Designing a minibinder for a bacterial adenosine monophosphate-protein transferase

The surface that the binder covers on this bacterial adenosine monophosphate-protein transferase is a patchwork of loops and helices, with acidic, aromatic and aliphatic side chains. The binder is a 92-residue miniprotein that meets it mainly with its strands and first helix. All structures here are computer models, and the effects on binding are predicted by evaluating those models rather than measured.

Target sequence: MQLTTVKIDKPEDINFILGQSHFIKTVEDIHETLVQSVPGIKFGLAFCEASGAMLVRWTGTDESMIELAKRNALALSAGHSFILFLGAGFFPVNILNAIKMVPEVCRIFCATSNPVEVVIAETDQGRGIMGVIDGAKSQGVEDANGIAWRKELLRKIGYKL

Starting binder sequence: SDEFEADARSRRGDSEDRLRVFARRLRDPATGRRLVRVGIVLVVNGNRFQLPFTNLRRARRAVRGLREFFADASPEILDALARLLDFLRESQ

A model of the two together, with the target as the first chain:
């Protein structure tokens, strides 16, 4: 067994969701869920078929997001994984619950716009996603001033009461 | 047009603040109702926030709060907020 990392190739500020699903119907079910949940959503989605032709299957509403999905899915080549890129201005918080409700979705590894390295275990059989390195290492613990600042900002913009 | 974007930056001491805005006028295909979707990416003191809004009233409140929070900020950030507010007014 070999452990390697694959860096997700994407522009800054583009959000993506990396998950696992148990069969090919995923590309159509997630597509339907997204367009029903978020009018005008721009996305690209790819799924790594784990048997049969072992192809990357894809869908989407935005050509550049579709290209990101295909490229990164092929770079991962991890069976039964899916990767979803959201166009600029669309965020995981709008759609994560809807994706989790899709019956064949097994897990979400991350939902982020940070730089990500995906930890891959590879054997003669194939590739598996062991986890993700999502953004930077922790630098410390916030203090009382940091807590107060965070609370003030969120309330000032009406995002929290 | 039905889309608005702005990407404004401001240096504060040794750090750089950023305001990136995406806003879009849409129609709900199920009801035909007009919708506005606003996404704000805010970087302040190295902290990044992603703030979606699908309600005009909440989006305007957020813009007013950001104008107050960035009251002494660069003209670029203040201009981006003003232009977003104009876009939101035209969406009524």
């Amino acid at each position: 067994m070999q452990l390697t990392t694959v860096k997700i190739d994407k522009p800054e500020d583009i959000n993506f969701i990396l998950g696992q699903s148990h069969f090919i119907k995923t590309v159509e079910d997630i597509h339907e869920t997204l367009v029903q949940s978020v009018p005008g959503i721009k996305f690209g989605l790819a799924f790594c078929e784990a048997s049969g032709a072992m192809l990357v299957r894809w869908t989407g509403t935005d050509e550049s997001m579709i290209e990101l999905a295909k490229r990164n899915a092929l770079a991962l080549s991890a069976g039964h994984s899916f990767i979803l890129f959201l166009g600029a201005g669309f965020f995981p918080v709008n759609i994560l619950n809807a994706i989790k409700m899709v019956p064949e979705v097994c897990r979400i590894f991350c939902a982020t716009s940070n730089p990500v390295e995906v930890v891959i275990a590879e054997t003669d059989q194939g590739r598996g996603i062991m986890g993700v390195i999502d953004g930077a290492k922790s630098q410390g613990v916030e203090d009382a001033n940091g807590i107060a600042w965070r609370k003030e900002l969120l309330r000032k913009i009406g995002y929290k009461l | 047009s039905d889309e608005f974007e702005a990407d404004a930056r401001s240096r504060r001491g040794d750090s750089e603040d950023r305001l990136r805005v995406f806003a879009r006028r849409l129609r709900d295909p199920a009801t035909g109702r007009r919708l506005v979707r606003v996404g704000i990416v805010l970087v302040v003191n190295g902290n990044r926030f992603q703030l979606p809004f699908t309600n005009l009233r909440r989006a305007r409140r957020a813009v007013r709060g950001l104008r107050e929070f960035f009251a002494d900020a660069s003209p670029e950030i203040l201009d981006a907020l003003a232009r977003l507010l104009d876009f939101l007014r035209e969406s009524q």

Every mutation is in the binder. Each mutant is built from and compared with the incumbent, the best design so far, which is initially the starting binder.

1. What does Arg37Gln, in the third strand, do to the starting design? Prediction: The mutant ranks better and becomes the incumbent. The arginine lies against the target's Phe90, whereas glutamine hydrogen-bonds to the backbone of the target's Pro39. A shorter, neutral side chain with a backbone partner seems to suit this spot, even though the binder's Glu68 loses its salt bridge to the target's Lys156.

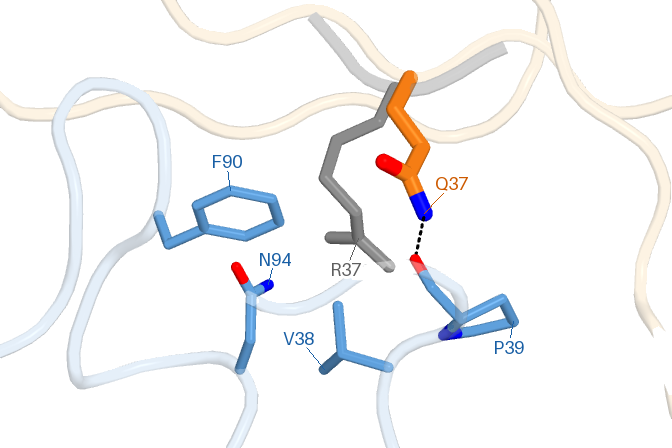
Arg37Gln near the target's Pro39 and Phe90, with the old side chain in gray, the new one in orange and target residues in blue. Each close-up shows one of several predicted models, with close polar atoms joined by dashes; the text follows the consensus of the predictions, so the two can differ.

2. How do Leu26Val, Gln37Arg and Gln50Glu fare together? Prediction: They rank worse and are dropped. Positions 26 and 50 keep their partners, but Arg37 trades the backbone hydrogen bond for contact with the target's Val38 and Phe90. The binder's Arg24 also comes close to the target's Lys42, a like charge. The return to arginine is a plausible cause, though it is not isolated here.

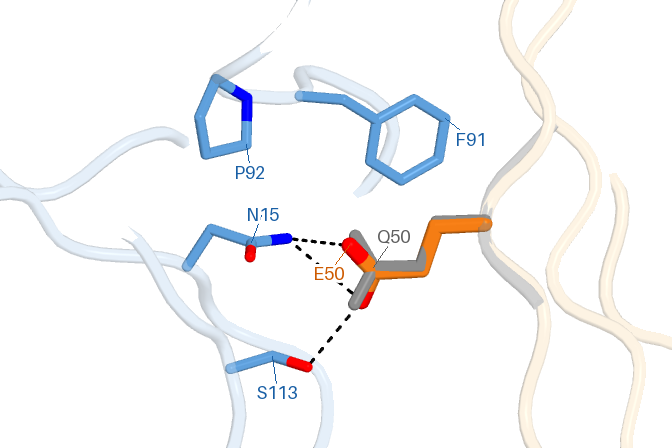
Gln50Glu beside the target's Asn15, Phe91 and Ser113.

3. What happens when Gln50Glu is paired with Leu51Gln in the fourth strand? Prediction: The mutant is expected to be a stronger binder, and both mutations carry forward. Glu50 keeps the hydrogen bond to the target's Asn15 and the packing against Phe91, but loses the bond to Ser113. Gln51 still touches the target's Tyr159 but leaves Ile157. Other contacts disappear too, so the contacts do not explain the gain.

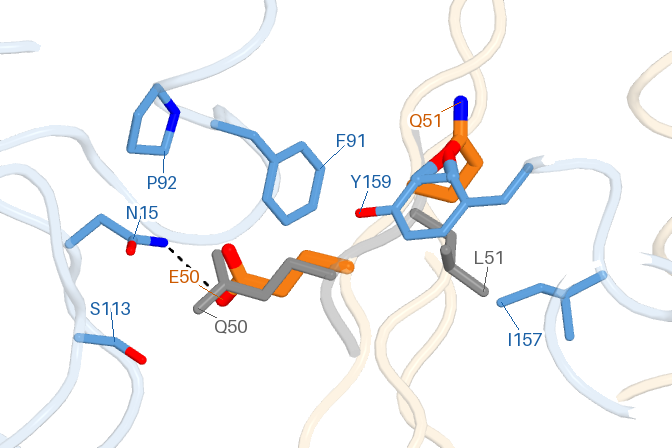
Gln50Glu and Leu51Gln with the target's Asn15, Phe91, Ser113, Ile157 and Tyr159.

4. What comes of combining Val41Ile, Val44Ala and Gln51Leu? Prediction: The result is a predicted gain and a new incumbent. In the third strand, the larger Ile41 reaches the target's Asp13 as well as Phe91, while the smaller Ala44 still meets its Trp149. Leu51, like the glutamine, rests on the target's Tyr159. Elsewhere, the binder's Asn45 meets the target's Trp149, Arg18 regains a salt bridge to the target's Glu12, and Glu50 bonds to the target's Ser113. A closer overall fit may be responsible, but the credit belongs to the set.

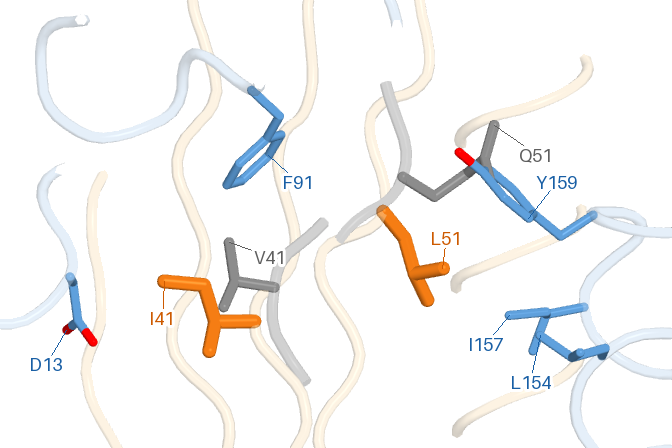
Gln51Leu and Val41Ile with the target's Asp13, Phe91, Ile157 and Tyr159.

5. Where do Gln37Arg, Ile41Val and Arg60Leu leave the design? Prediction: They destabilize the modelled complex, so the incumbent stays. Arg37 gives up the bond to the target's Pro39, and Val41 only grazes its Asp13 and Phe91. Position 60, in the first helix, has no lasting contact either way. The binder's Arg24 loses its hydrogen bond to the target's Gly89 backbone and again approaches Lys42. Arginine at 37 may disturb that neighbor, although the valine could also contribute.

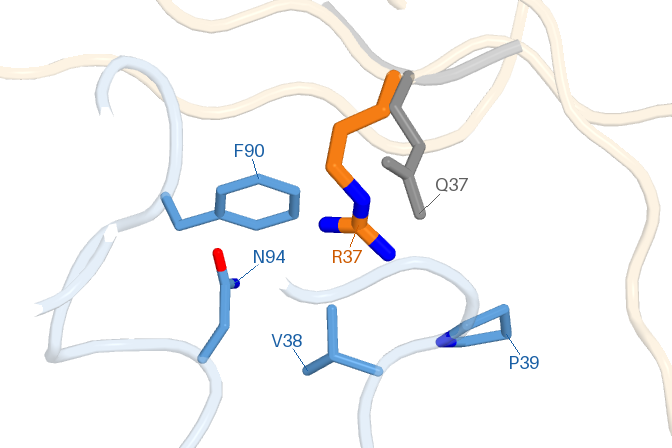
Gln37Arg with the target's Val38, Pro39 and Phe90.

6. How does Leu26Val, in the second strand, perform alone? Prediction: It ranks better and joins the incumbent. Leucine sits against the target's Pro39, which valine only brushes, while the binder's Phe53 gains contact with the target's Ile157. Valine favors strands and may let the binder settle more comfortably. The result suggests that this mutation was not the problem in mutant 2.

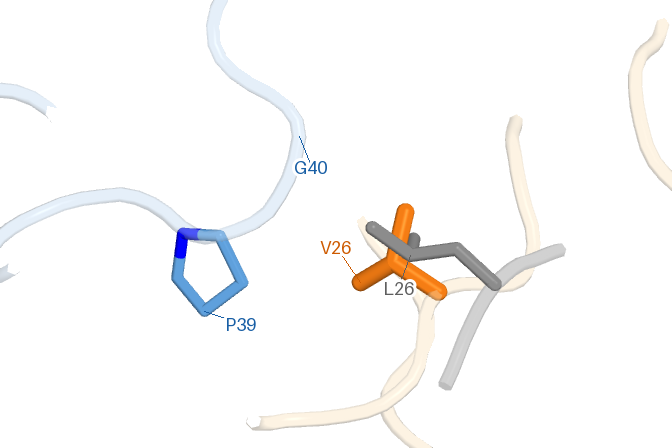
Leu26Val beside the target's Pro39 and Gly40.

7. What is the effect of Phe22Trp, Arg48Leu and Phe69Leu? Prediction: The mutant ranks far worse and is discarded. Trp22 keeps the phenylalanine's contacts with the target's Ala88 and Gly89. Leu48, in the fourth strand, cannot replace the arginine's salt bridge to the target's Asp13 or its hydrogen bond to Ser113. In the first helix, Leu69 retains the target's Leu153 and Lys156 but no longer reaches Trp149 or Glu152. Losing polar pairing and aromatic coverage together probably explains much of the drop.

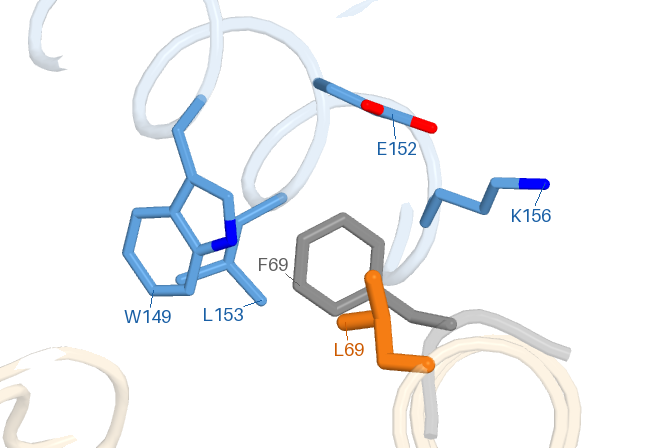
Phe69Leu facing the target's Trp149, Glu152, Leu153 and Lys156.

8. Does Leu78Gln, in the second helix, make a difference? Prediction: The ranking is about the same, and the incumbent keeps its leucine. Neither side chain has a steady partner on the target, so the added polarity presumably has little to act on.

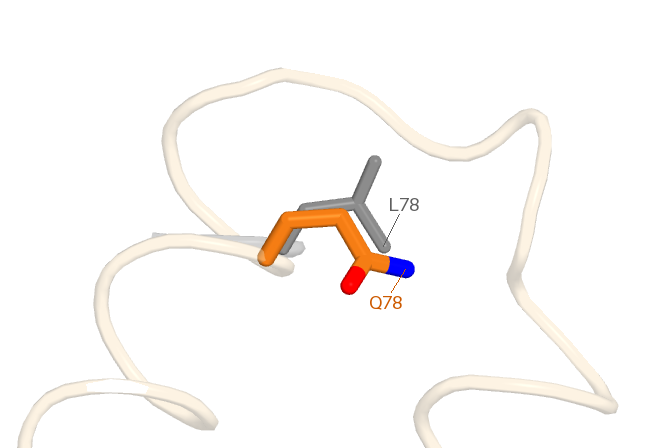
Leu78Gln, with no target residue near enough to be drawn.

9. What about Leu35Val, in the third strand, together with Arg60Leu? Prediction: They bring no clear change and are not kept. Valine loses the leucine's faint touch on the target's Pro39, and position 60 remains out of contact. The binder's Phe70 picks up the target's Leu153, while Phe53 slips off the target's Ile157.

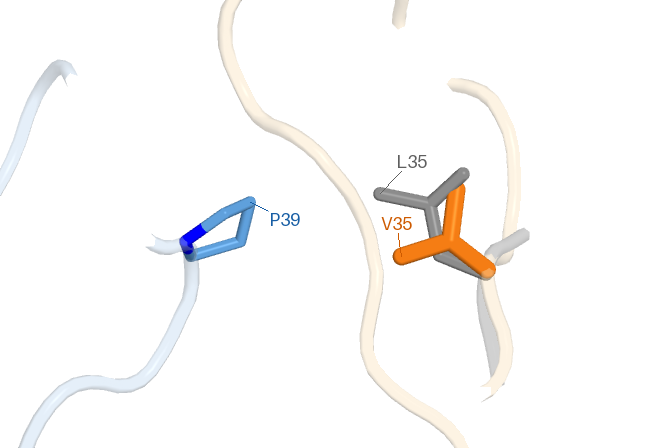
Leu35Val near the target's Pro39.

10. And if Leu35Val comes with Glu16Pro, in the second strand? Prediction: This mutant ranks roughly level with the incumbent, which stays. Position 16 has no steady target contact before or after, and Val35 again falls short of the target's Pro39. Some contacts shift elsewhere, but both positions appear peripheral.

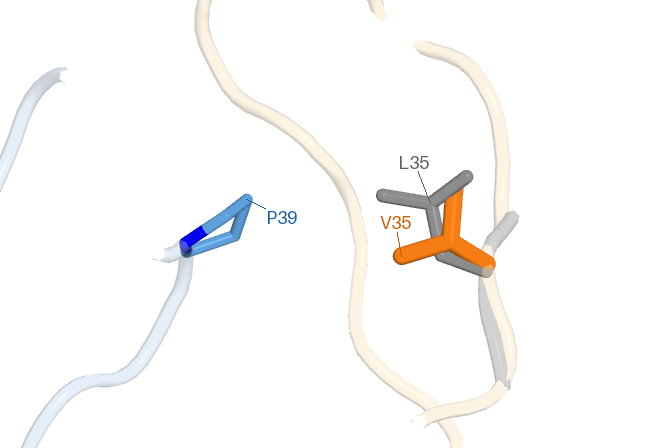
Leu35Val shown with the target's Pro39.

11. What does Phe22Trp do by itself? Prediction: It gives a predicted loss and is set aside. Tryptophan keeps the contacts with the target's Ala88 and Gly89 and adds Phe91, so more contact is not necessarily better. The larger ring may fit this loop awkwardly, and may account for part of the drop in mutant 7.

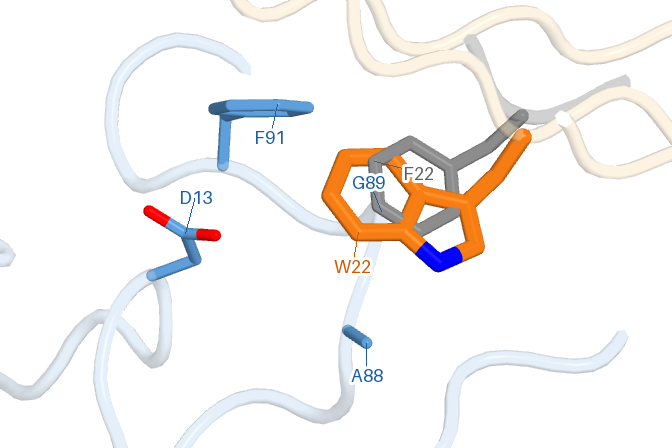
Phe22Trp against the target's Ala88, Gly89 and Phe91.

12. How does the second strand respond to Arg18Asn? Prediction: The mutant is expected to be a weaker binder, so arginine remains. It forms salt bridges with the target's Glu12 and Asp13, whereas the short, neutral asparagine finds no steady partner. This acidic patch appears to reward a long, positive side chain.

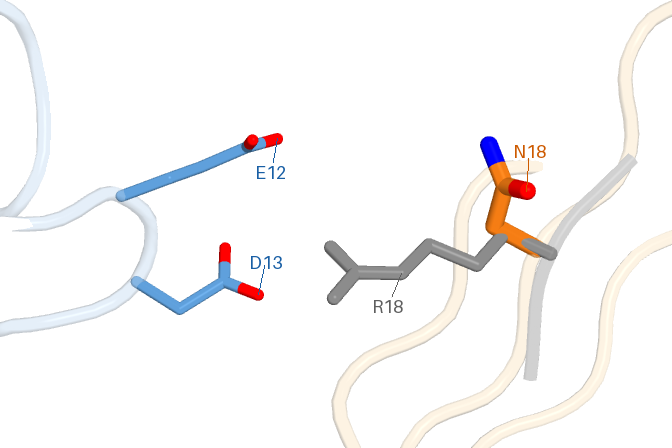
Arg18Asn opposite the target's Glu12 and Asp13.

13. What follows from Asp7Glu, in the first strand? Prediction: The ranking hardly moves, and the mutation is left out. Aspartate has no steady target contact, while the longer glutamate brings its negative charge near the target's Asp13. Any repulsion seems too weak to matter.

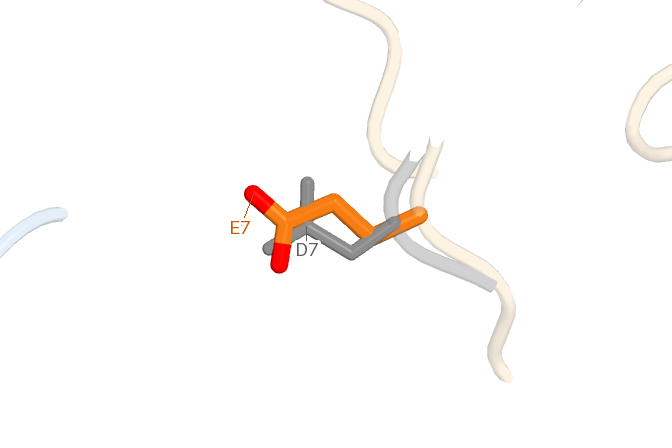
Asp7Glu, with no target residue close enough to show.

14. What does Arg60Leu do on its own? Prediction: It is about neutral, and the incumbent stands. Neither residue holds a contact with the target, which points to the other mutations as the source of the loss in mutant 5. The binder's Phe53 leaves the target's Ile157 here too, so losing that contact need not be costly.

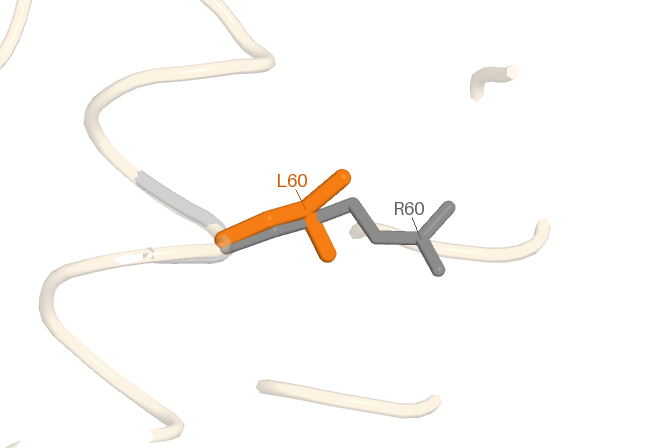
Arg60Leu, with no target residue in drawing range.

15. How does Ala62Asn, in the first helix, compare? Prediction: It is predicted to destabilize the complex and is not adopted. Alanine nestles against the target's Ile157, while asparagine hydrogen-bonds to that residue's backbone. Meanwhile, the binder's Pro52 loses its backbone bond to the target's Tyr159, and Arg48 its bond to the target's Ser113. The bulkier polar group may nudge the surfaces out of alignment.

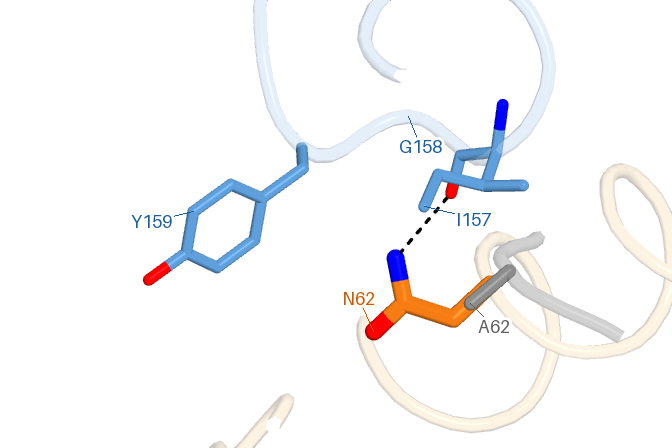
Ala62Asn beside the target's Ile157, Gly158 and Tyr159.

16. What results from Val26Ile, Asn45Asp and Pro52Tyr? Prediction: They give a large predicted loss, and none is kept. Ile26 presses on the target's Pro39 where valine only brushes it, and Asp45, in a loop, turns packing against the target's Trp149 into a hydrogen bond. Tyr52, in the fourth strand, retains the proline's contacts with the target's Phe91, Val93, Asn94 and Tyr159. Elsewhere, the binder's Arg24, Ala44 and Phe53 lose contacts. Crowding is a possible cause, but no single mutation can be blamed.

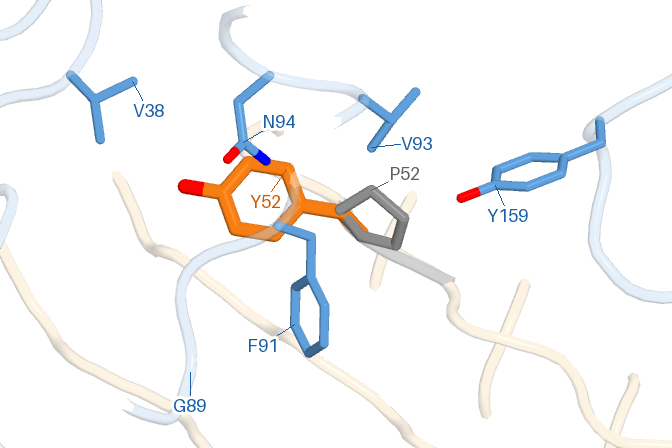
Pro52Tyr among the target's Phe91, Val93, Asn94 and Tyr159.

The best design overall is mutant 6, which carries Leu26Val, Arg37Gln, Val41Ile, Val44Ala and Gln50Glu. It ranks far better than the start, and its interface is predicted with confidence.

Final binder sequence: SDEFEADARSRRGDSEDRLRVFARRVRDPATGRRLVQVGIILVANGNRFELPFTNLRRARRAVRGLREFFADASPEILDALARLLDFLRESQ

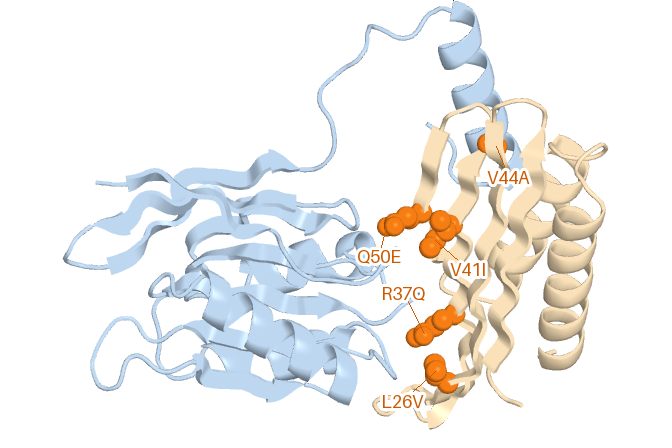
The whole final complex, with the target in pale blue, the binder in pale orange and side chains that differ from the start as orange spheres.

What does this target want from a binder? The predictions favor positive charge facing its Glu12 and Asp13, supplied by the binder's Arg18 and, with less direct evidence, Arg9, Arg20 and Arg48. Near the target's Pro39, they favor a compact valine at binder position 26 and a glutamine at 37 that can bond to the backbone. The best model also sets the binder's Ile41, Glu50 and Pro52 against the target's Phe91, and covers the target's Trp149 and Leu153 with the aromatic rings of the binder's Phe49 and Phe69, though none of these is tested alone.

The predictions argue against tryptophan in place of the binder's Phe22, a larger polar residue in place of Ala62, removing the charge at 18 and restoring arginine at 37. The substitutions tried at binder positions 7, 16, 35, 60 and 78 make little predicted difference.